# Binder design against an alkyl sulfatase C-terminal domain-containing protein

The target is an alkyl sulfatase C-terminal domain-containing protein from a Euryarchaeota archaeon.

Target sequence: MEIGEELRRTIEKFVGEVNNNERVQKLIRKWSSVVNIWGRDIDEGYILEVQNGKVISVRKAASKDDATVKVIGDTATLIRMFNGKEKIAHLYLDGVIETYGSERDQIVLDAIARLLWS

Starting minibinder: MSKVETILEKAEEAEKIQLESIKEIEKLGNKELLKEAKYLYKPFKKRVKRAVKKLSENEGNSPEIIFDYRTQLIRIENYAKVFRWMVVQAKLFQ

Predicted complex (target, then binder):
Amino acid sequence: MEIGEELRRTIEKFVGEVNNNERVQKLIRKWSSVVNIWGRDIDEGYILEVQNGKVISVRKAASKDDATVKVIGDTATLIRMFNGKEKIAHLYLDGVIETYGSERDQIVLDAIARLLWS
Amino acid sequence: MSKVETILEKAEEAEKIQLESIKEIEKLGNKELLKEAKYLYKPFKKRVKRAVKKLSENEGNSPEIIFDYRTQLIRIENYAKVFRWMVVQAKLFQ
Repeated sequence: MEIGEELRRTIEKFVGEVNNNERVQKLIRKWSSVVNIWGRDIDEGYILEVQNGKVISVRKAASKDDATVKVIGDTATLIRMFNGKEKIAHLYLDGVIETYGSERDQIVLDAIARLLWS
Repeated sequence: MSKVETILEKAEEAEKIQLESIKEIEKLGNKELLKEAKYLYKPFKKRVKRAVKKLSENEGNSPEIIFDYRTQLIRIENYAKVFRWMVVQAKLFQ
């Protein structure tokens, strides 16, 4: 399987988990955002469109800058992270990934991961 | 102000934020976030000491030294940022 396709499938699985997890949904019911998950080693990424807590669309990003809220890293790292094998905050502290966007959106992204996998 | 003095000043500010955050997380009663915050805080002073030592031993303003200096400042700031994230999350998870 091509690593870009593995990233896409990982993100689709993550989206399903977000949309169907009661604790996450309670937390993010009023949160709307557009998030680019960008694999910098392959120059490919996926846009999550979130409306009122639901991820309503996953589409291929046109570029690294196709959304203001971004999570950027090597594709293999992003696959592990979005499968719950690595913590966003720890990867961010170590400089392994970069996160961009409002502080609120970055806090919410990390909080979603904590509720799904801790 | 020297690079070393700036690192030490920023580290003091960041350490204060980390310790205050740990106290607030404990007060909010989130045991998992408290455990993580203490774990992340534990190596902080040692990492600062190593950054200061490296800067003290490598005087100058070559692009490499300036890059290393800025990298250390960003990491110190990120420590404070991540601890503030955890305080907000502890409030949200109540």

Nothing here was tested at the bench: the structures and all effects on binding are a model's predictions.

Design 1. Replacing Leu33→Glu and Phe93→Met in the binder gives a large predicted loss. Glu33 trades leucine's packing against target Arg114 for a salt bridge, while binder Gln89 loses its hydrogen bond to that arginine. Phe93, at the end of helix 3, covers the target's Leu27, Ala111 and Leu115; methionine touches only Ala111. The new charge pair may not repay the lost hydrophobic contact, and the starting design remains the running best.

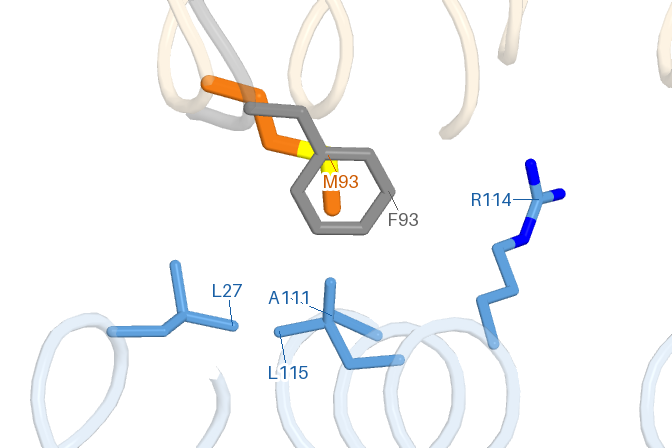
Phe93→Met near target Leu27, Ala111, Arg114 and Leu115, with the old side chain gray, the new one orange and target residues blue. The close-ups each come from a single predicted structure, whose polar contacts are dashed; the discussion ignores those that don't recur across predictions.

Design 2. With Glu32→Ser and Leu33→Ala, predicted binding is much weaker. Glu32 only grazes target Ser118, but Leu33 rests against target Arg114. Neither smaller side chain holds a contact, which suggests that this part of helix 2 needs some reach.

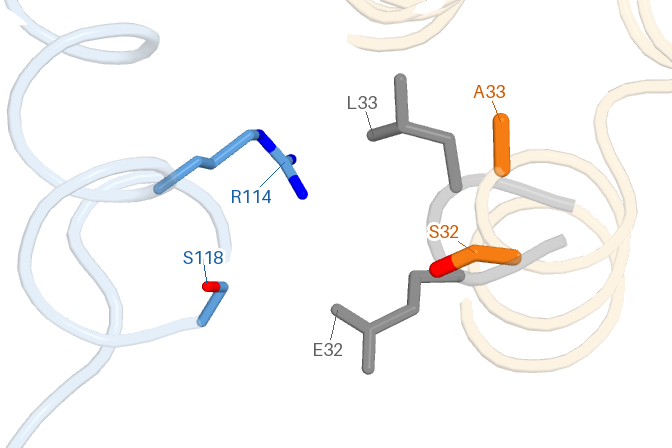
Leu33→Ala and Glu32→Ser, with target Arg114 and Ser118.

Design 3. The pair Glu32→Tyr and Leu40→Tyr ranks worse. Tyr32 packs against the target's Arg114 and Ser118 and hydrogen-bonds to the arginine. Tyr40 keeps leucine's contacts with target His90 and Leu93, reaches Ala89, and hydrogen-bonds to His90, while binder Glu36 loses its own bond to that histidine. The larger rings add contacts, but may disturb an existing arrangement in doing so.

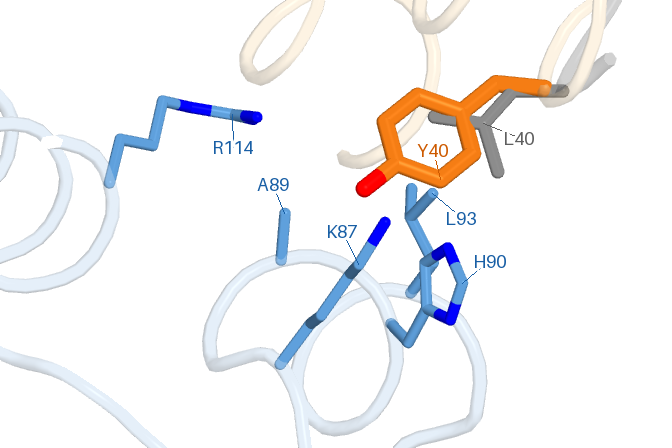
Leu40→Tyr among target Lys87, Ala89, His90, Leu93 and Arg114.

Design 4. Predicted affinity is far lower with Glu32→Thr and Met86→Asp. Thr32 has no lasting contact. Asp86 forms a salt bridge with target Arg114, where methionine packed, but binder Glu36 loses its bridge to that residue, perhaps through competition. The bridge from binder Arg47 to target Asp94 also disappears, as does binder Gln89's hydrogen bond to the backbone of target Ile107.

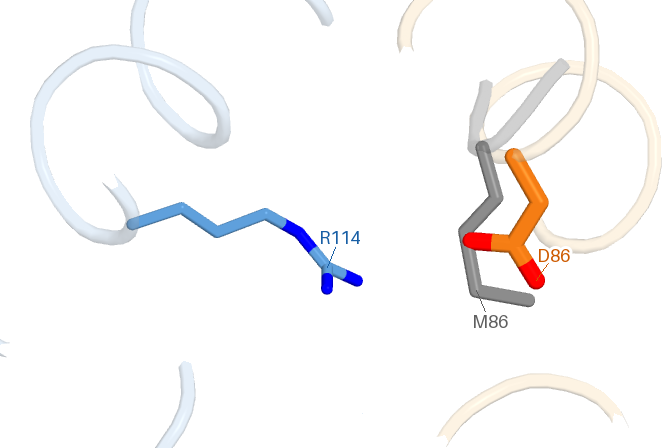
Met86→Asp beside target Arg114.

Design 5. Tyr39→Phe with Val88→Thr leaves predicted binding essentially unchanged. Phe39 gives up tyrosine's contact with target His90, while threonine, similar in shape to valine, still packs against target Ile107. Both positions seem tolerant of these modest changes, and neither replacement is kept.

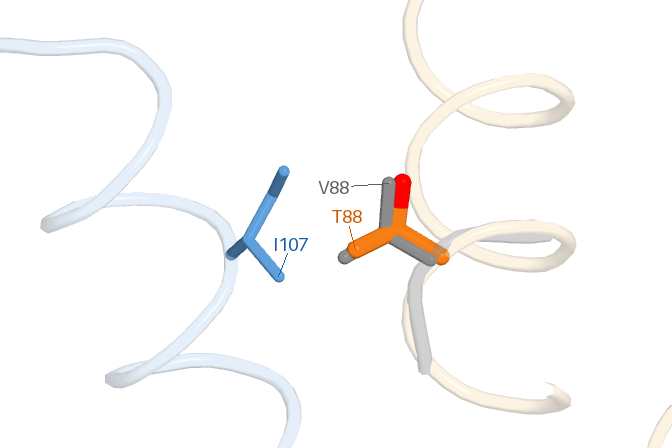
Val88→Thr beside target Ile107.

Design 6. Combining Glu32→Leu and Tyr79→Phe is predicted to impair binding severely. Leu32 brushes target Ser118 as glutamate did, and Phe79 still lies against target Leu93, so the contacts do not explain the result. Every design that replaces Glu32 ranks lower, but each carries a second replacement, leaving the cause open.

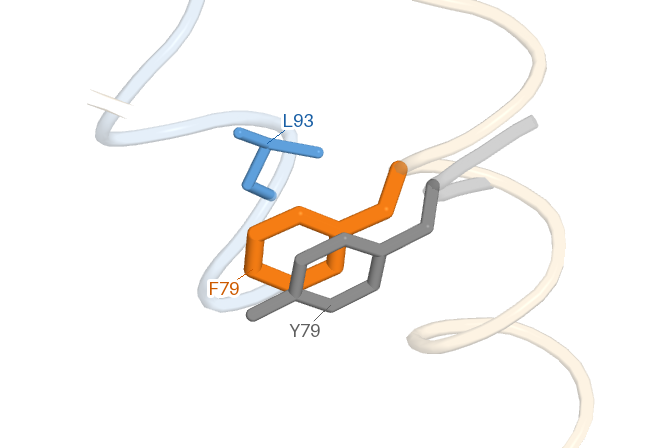
Tyr79→Phe beside target Leu93.

Design 7. Lys81→Arg and Leu92→Asn produce a large predicted loss. Arg81 keeps lysine's hydrogen bond to target Tyr92 and adds a salt bridge to target Glu103, but no longer packs on the tyrosine. Polar Asn92 abandons target Leu27. Nearby, binder Phe93 loses target Leu115, and binder Gln89 loses its bond to the target's Ile107 backbone. A loosened hydrophobic end of helix 3 is a plausible cause.

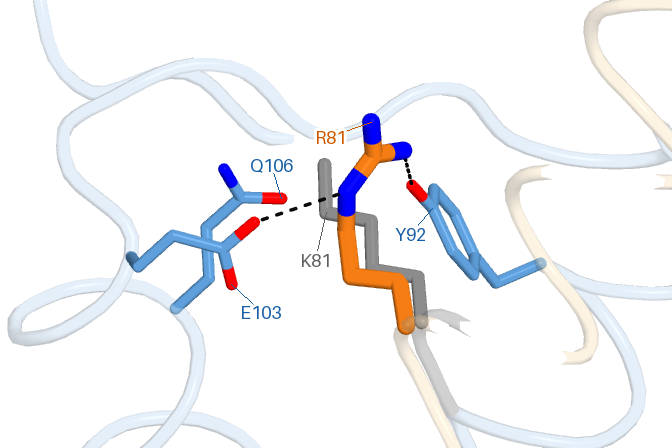
Lys81→Arg with target Tyr92, Glu103 and Gln106.

Design 8. With Phe67→Glu and Trp85→Arg, predicted affinity is higher. Position 67 has no steady target contact in either form. Trp85 packs against the target's Tyr92, Gln106, Ile107 and Asp110. Arginine gives up Tyr92 and Asp110 but retains the others, hydrogen-bonds to Gln106 and forms a salt bridge with Glu103. Its long stem and charged tip appear to suit this partly greasy, partly acidic surface, although Glu67 may contribute indirectly. Binder Phe93 loses target Leu27, yet this design becomes the running best.

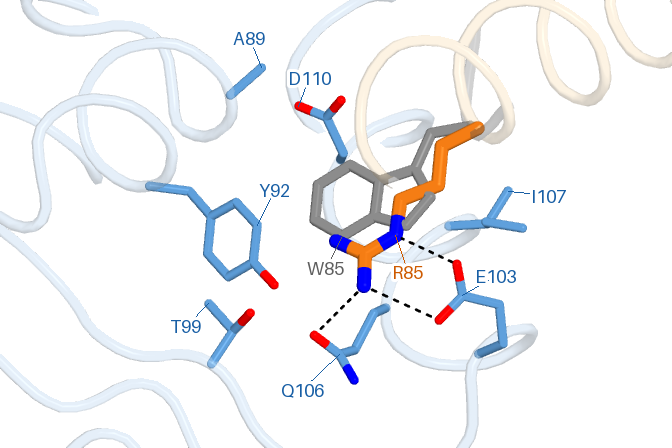
Trp85→Arg with target residues including Tyr92, Glu103, Gln106, Ile107 and Asp110.

Design 9. Glu36→Asp together with Arg75→Gln brings a predicted gain. The shorter Asp36 preserves the hydrogen bond to target His90 and the salt bridge to target Arg114, and now packs against His90 and Lys87, suggesting a closer fit. Position 75 shifts its hydrogen bond from the backbone of target Asp94 to that of Leu93, and binder Met86 regains contact with Arg114. Both replacements enter the running best.

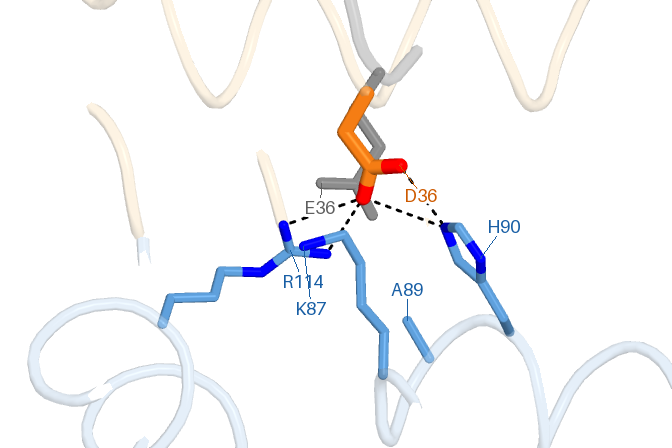
Glu36→Asp among target Lys87, Ala89, His90 and Arg114.

Design 10. After Asp36→Asn and Gln89→Glu, the binder ranks far worse. Neutral Asn36 holds none of aspartate's contacts. Glu89 forms a salt bridge with target Arg114 but loses glutamine's hydrogen bonds to target Asp110 and the Ile107 backbone; a carboxylate cannot donate those bonds and may repel Asp110. Binder Met86, Leu92 and Phe93 also shed packing contacts. Either replacement could be responsible.

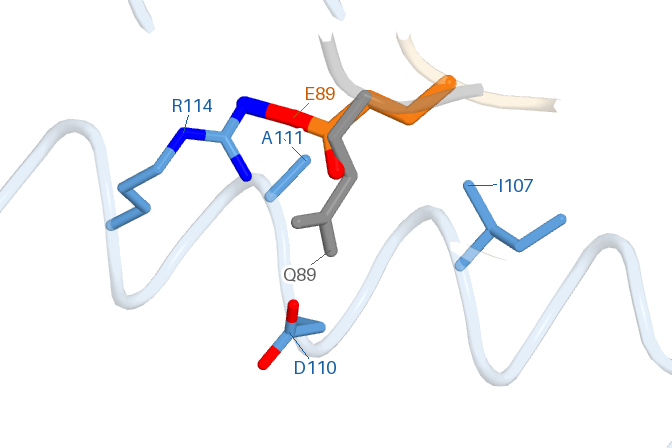
Gln89→Glu with target Ile107, Asp110, Ala111 and Arg114.

Design 11. Gln75→Asp and Met86→Leu make no clear difference to predicted affinity. Asp75 loses the hydrogen bond to the backbone of target Leu93, and Leu86 only skims target Arg114, while binder Gln89 gains packing against target Asp110. The weakened contacts seem dispensable, and design 9 remains the running best.

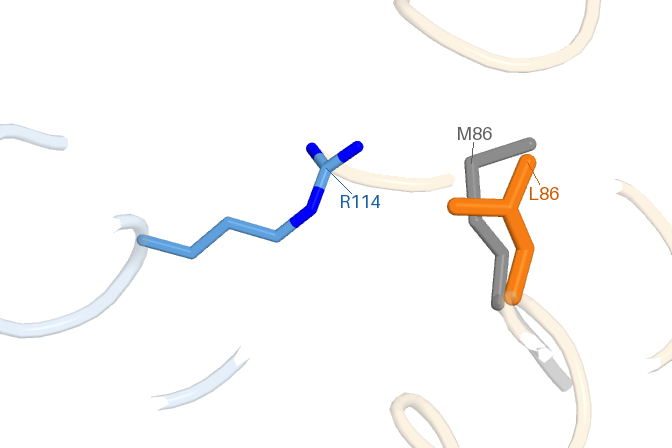
Met86→Leu beside target Arg114.

Design 12. Predicted binding is much weaker with Leu40→His and Asn78→Trp. His40 still touches target His90 and Leu93. Trp78 keeps asparagine's hydrogen bond and packing with target Tyr92 and extends to Leu93. However, binder Asp36 loses its hydrogen bond to His90 and its packing on His90 and Lys87, gaining a salt bridge to Lys87 instead. One or both rings may shift helix 2 from its fit.

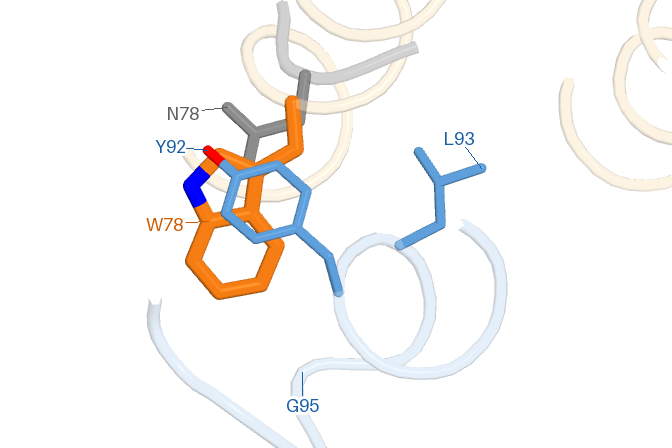
Asn78→Trp near target Tyr92, Leu93 and Gly95.

Design 13. Pro43→Arg with Gln75→Arg is predicted to improve binding. Proline has no steady target contact, whereas Arg43 forms a salt bridge with target Asp94, which binder Arg47 also engages. Removing a proline may additionally steady helix 2. Arg75, the starting residue restored, loses glutamine's backbone hydrogen bond and only brushes target Leu93 and Asp94; binder Met86 loses target Arg114. Position 43 is thus the likelier contributor, and both replacements join the running best.

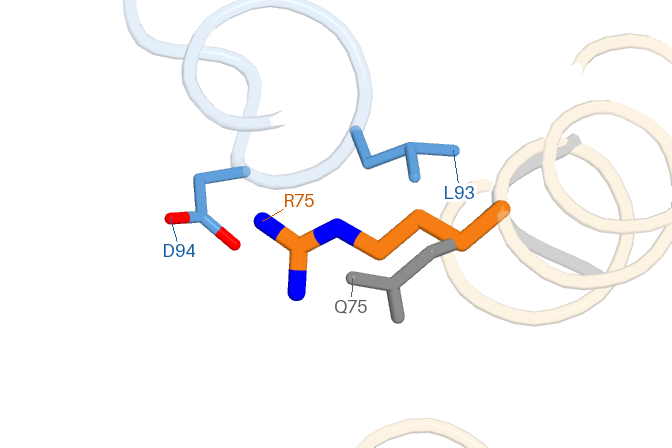
Gln75→Arg near target Leu93 and Asp94.

Design 14. With Glu13→Lys and Asn30→His, the design ranks about level with the running best. These positions, in helix 1 and a loop, make no stable target contact before or after, which fits the outcome. Binder Phe93 loses contact with target Arg114 at no evident cost. Neither replacement is kept.

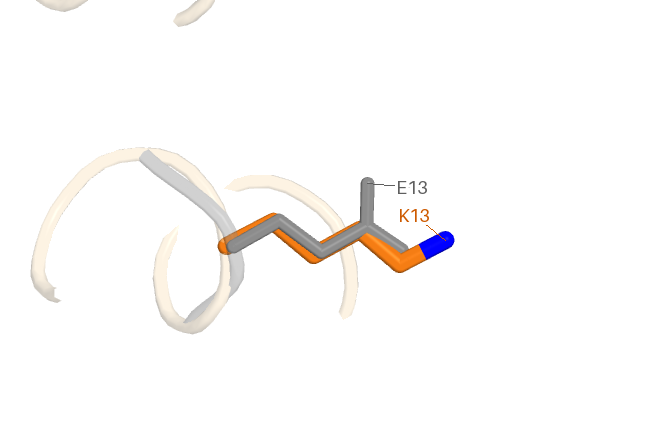
Glu13→Lys, with no target residue close enough to be drawn.

Design 15. Leu40→His and Phe93→Ile give a predicted loss. His40 retains leucine's partners, but as in design 12, binder Asp36 exchanges its packing on target Lys87 and His90 for a salt bridge to Lys87. Phe93 spans the target's Leu27, Ala111, Arg114 and Leu115, whereas isoleucine reaches only Leu115. Binder Gln89 shifts its packing from target Ala111 to Asp110, and binder Arg47 gains a hydrogen bond to the target's Leu93 backbone. As with methionine in design 1, a nonaromatic side chain seems to cover this patch poorly, though His40 may share the cost.

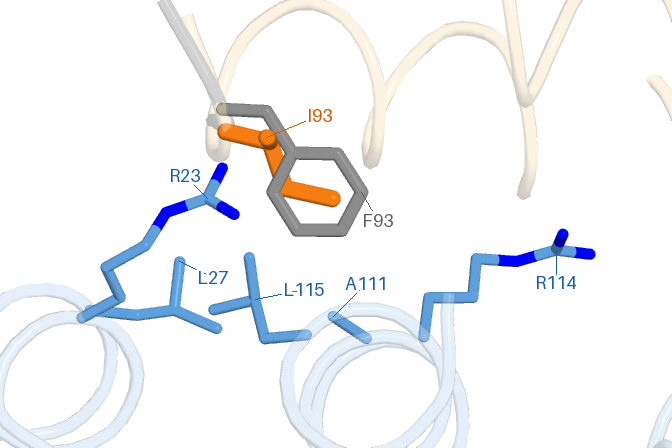
Phe93→Ile among target Arg23, Leu27, Ala111, Arg114 and Leu115.

Design 16. Asn78→Ser and Gln89→Asn leave predicted affinity about where it was. Serine still hydrogen-bonds to and packs against target Tyr92. Asn89 loses the bonds to target Arg114 and the Ile107 backbone but keeps those contacts it has with Asp110 and Ala111. Set beside design 10, this suggests that a neutral amide facing Asp110 matters more than its length. Neither replacement is kept.

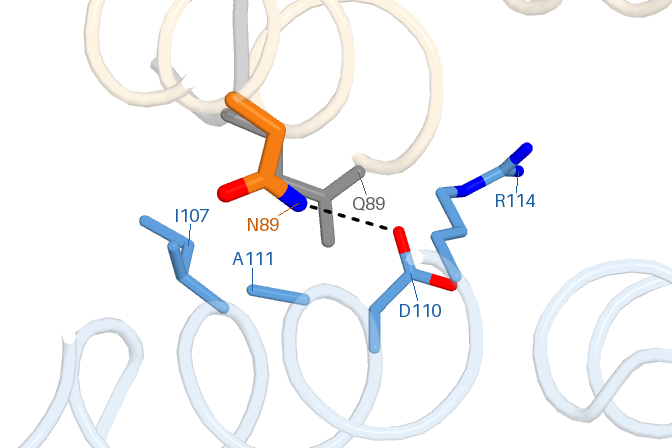
Gln89→Asn with target Ile107, Asp110, Ala111 and Arg114.

Design 13 is the best overall. It differs from the start by Glu36→Asp, Pro43→Arg, Phe67→Glu and Trp85→Arg, ranks far better in predicted binding, and has a confidently modelled interface.

Final sequence: MSKVETILEKAEEAEKIQLESIKEIEKLGNKELLKDAKYLYKRFKKRVKRAVKKLSENEGNSPEIIEDYRTQLIRIENYAKVFRRMVVQAKLFQ

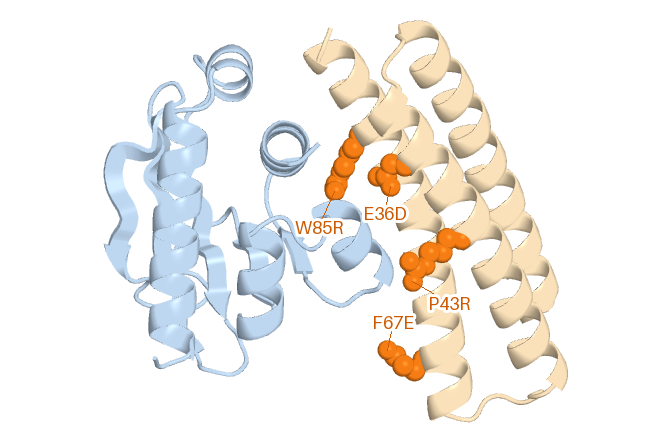
The final complex, with the target pale blue, the binder pale orange and side chains that differ from the start as orange spheres.

Because replacements come in pairs, preferences at single positions are inferences. On binder helix 2, the predictions favor an acid, preferably aspartate, at 36, facing target Lys87, His90 and Arg114. They also favor leucine at 33 against target Arg114, leucine at 40 against target His90 and Leu93, and arginines at 43 and 47 for target Asp94.

On helix 3, they favor a small polar residue at 78 for target Tyr92, with binder Tyr79 and Val82 left against target Leu93. Position 85 suits arginine, which reaches target Glu103, and 89 suits a neutral amide for target Asp110. Binder Leu92 and Phe93 supply hydrophobic cover for the target's Leu27, Ala111 and Leu115.

The predictions disfavor rings at binder position 40, shrinking 33, losing the charge at 36 or thinning the hydrophobic cover at 92 and 93, and they give reason for caution in replacing Glu32. Extra acids at 33, 86 or 89 also look best avoided: each forms a salt bridge with target Arg114, yet each appears in a design with much weaker predicted binding.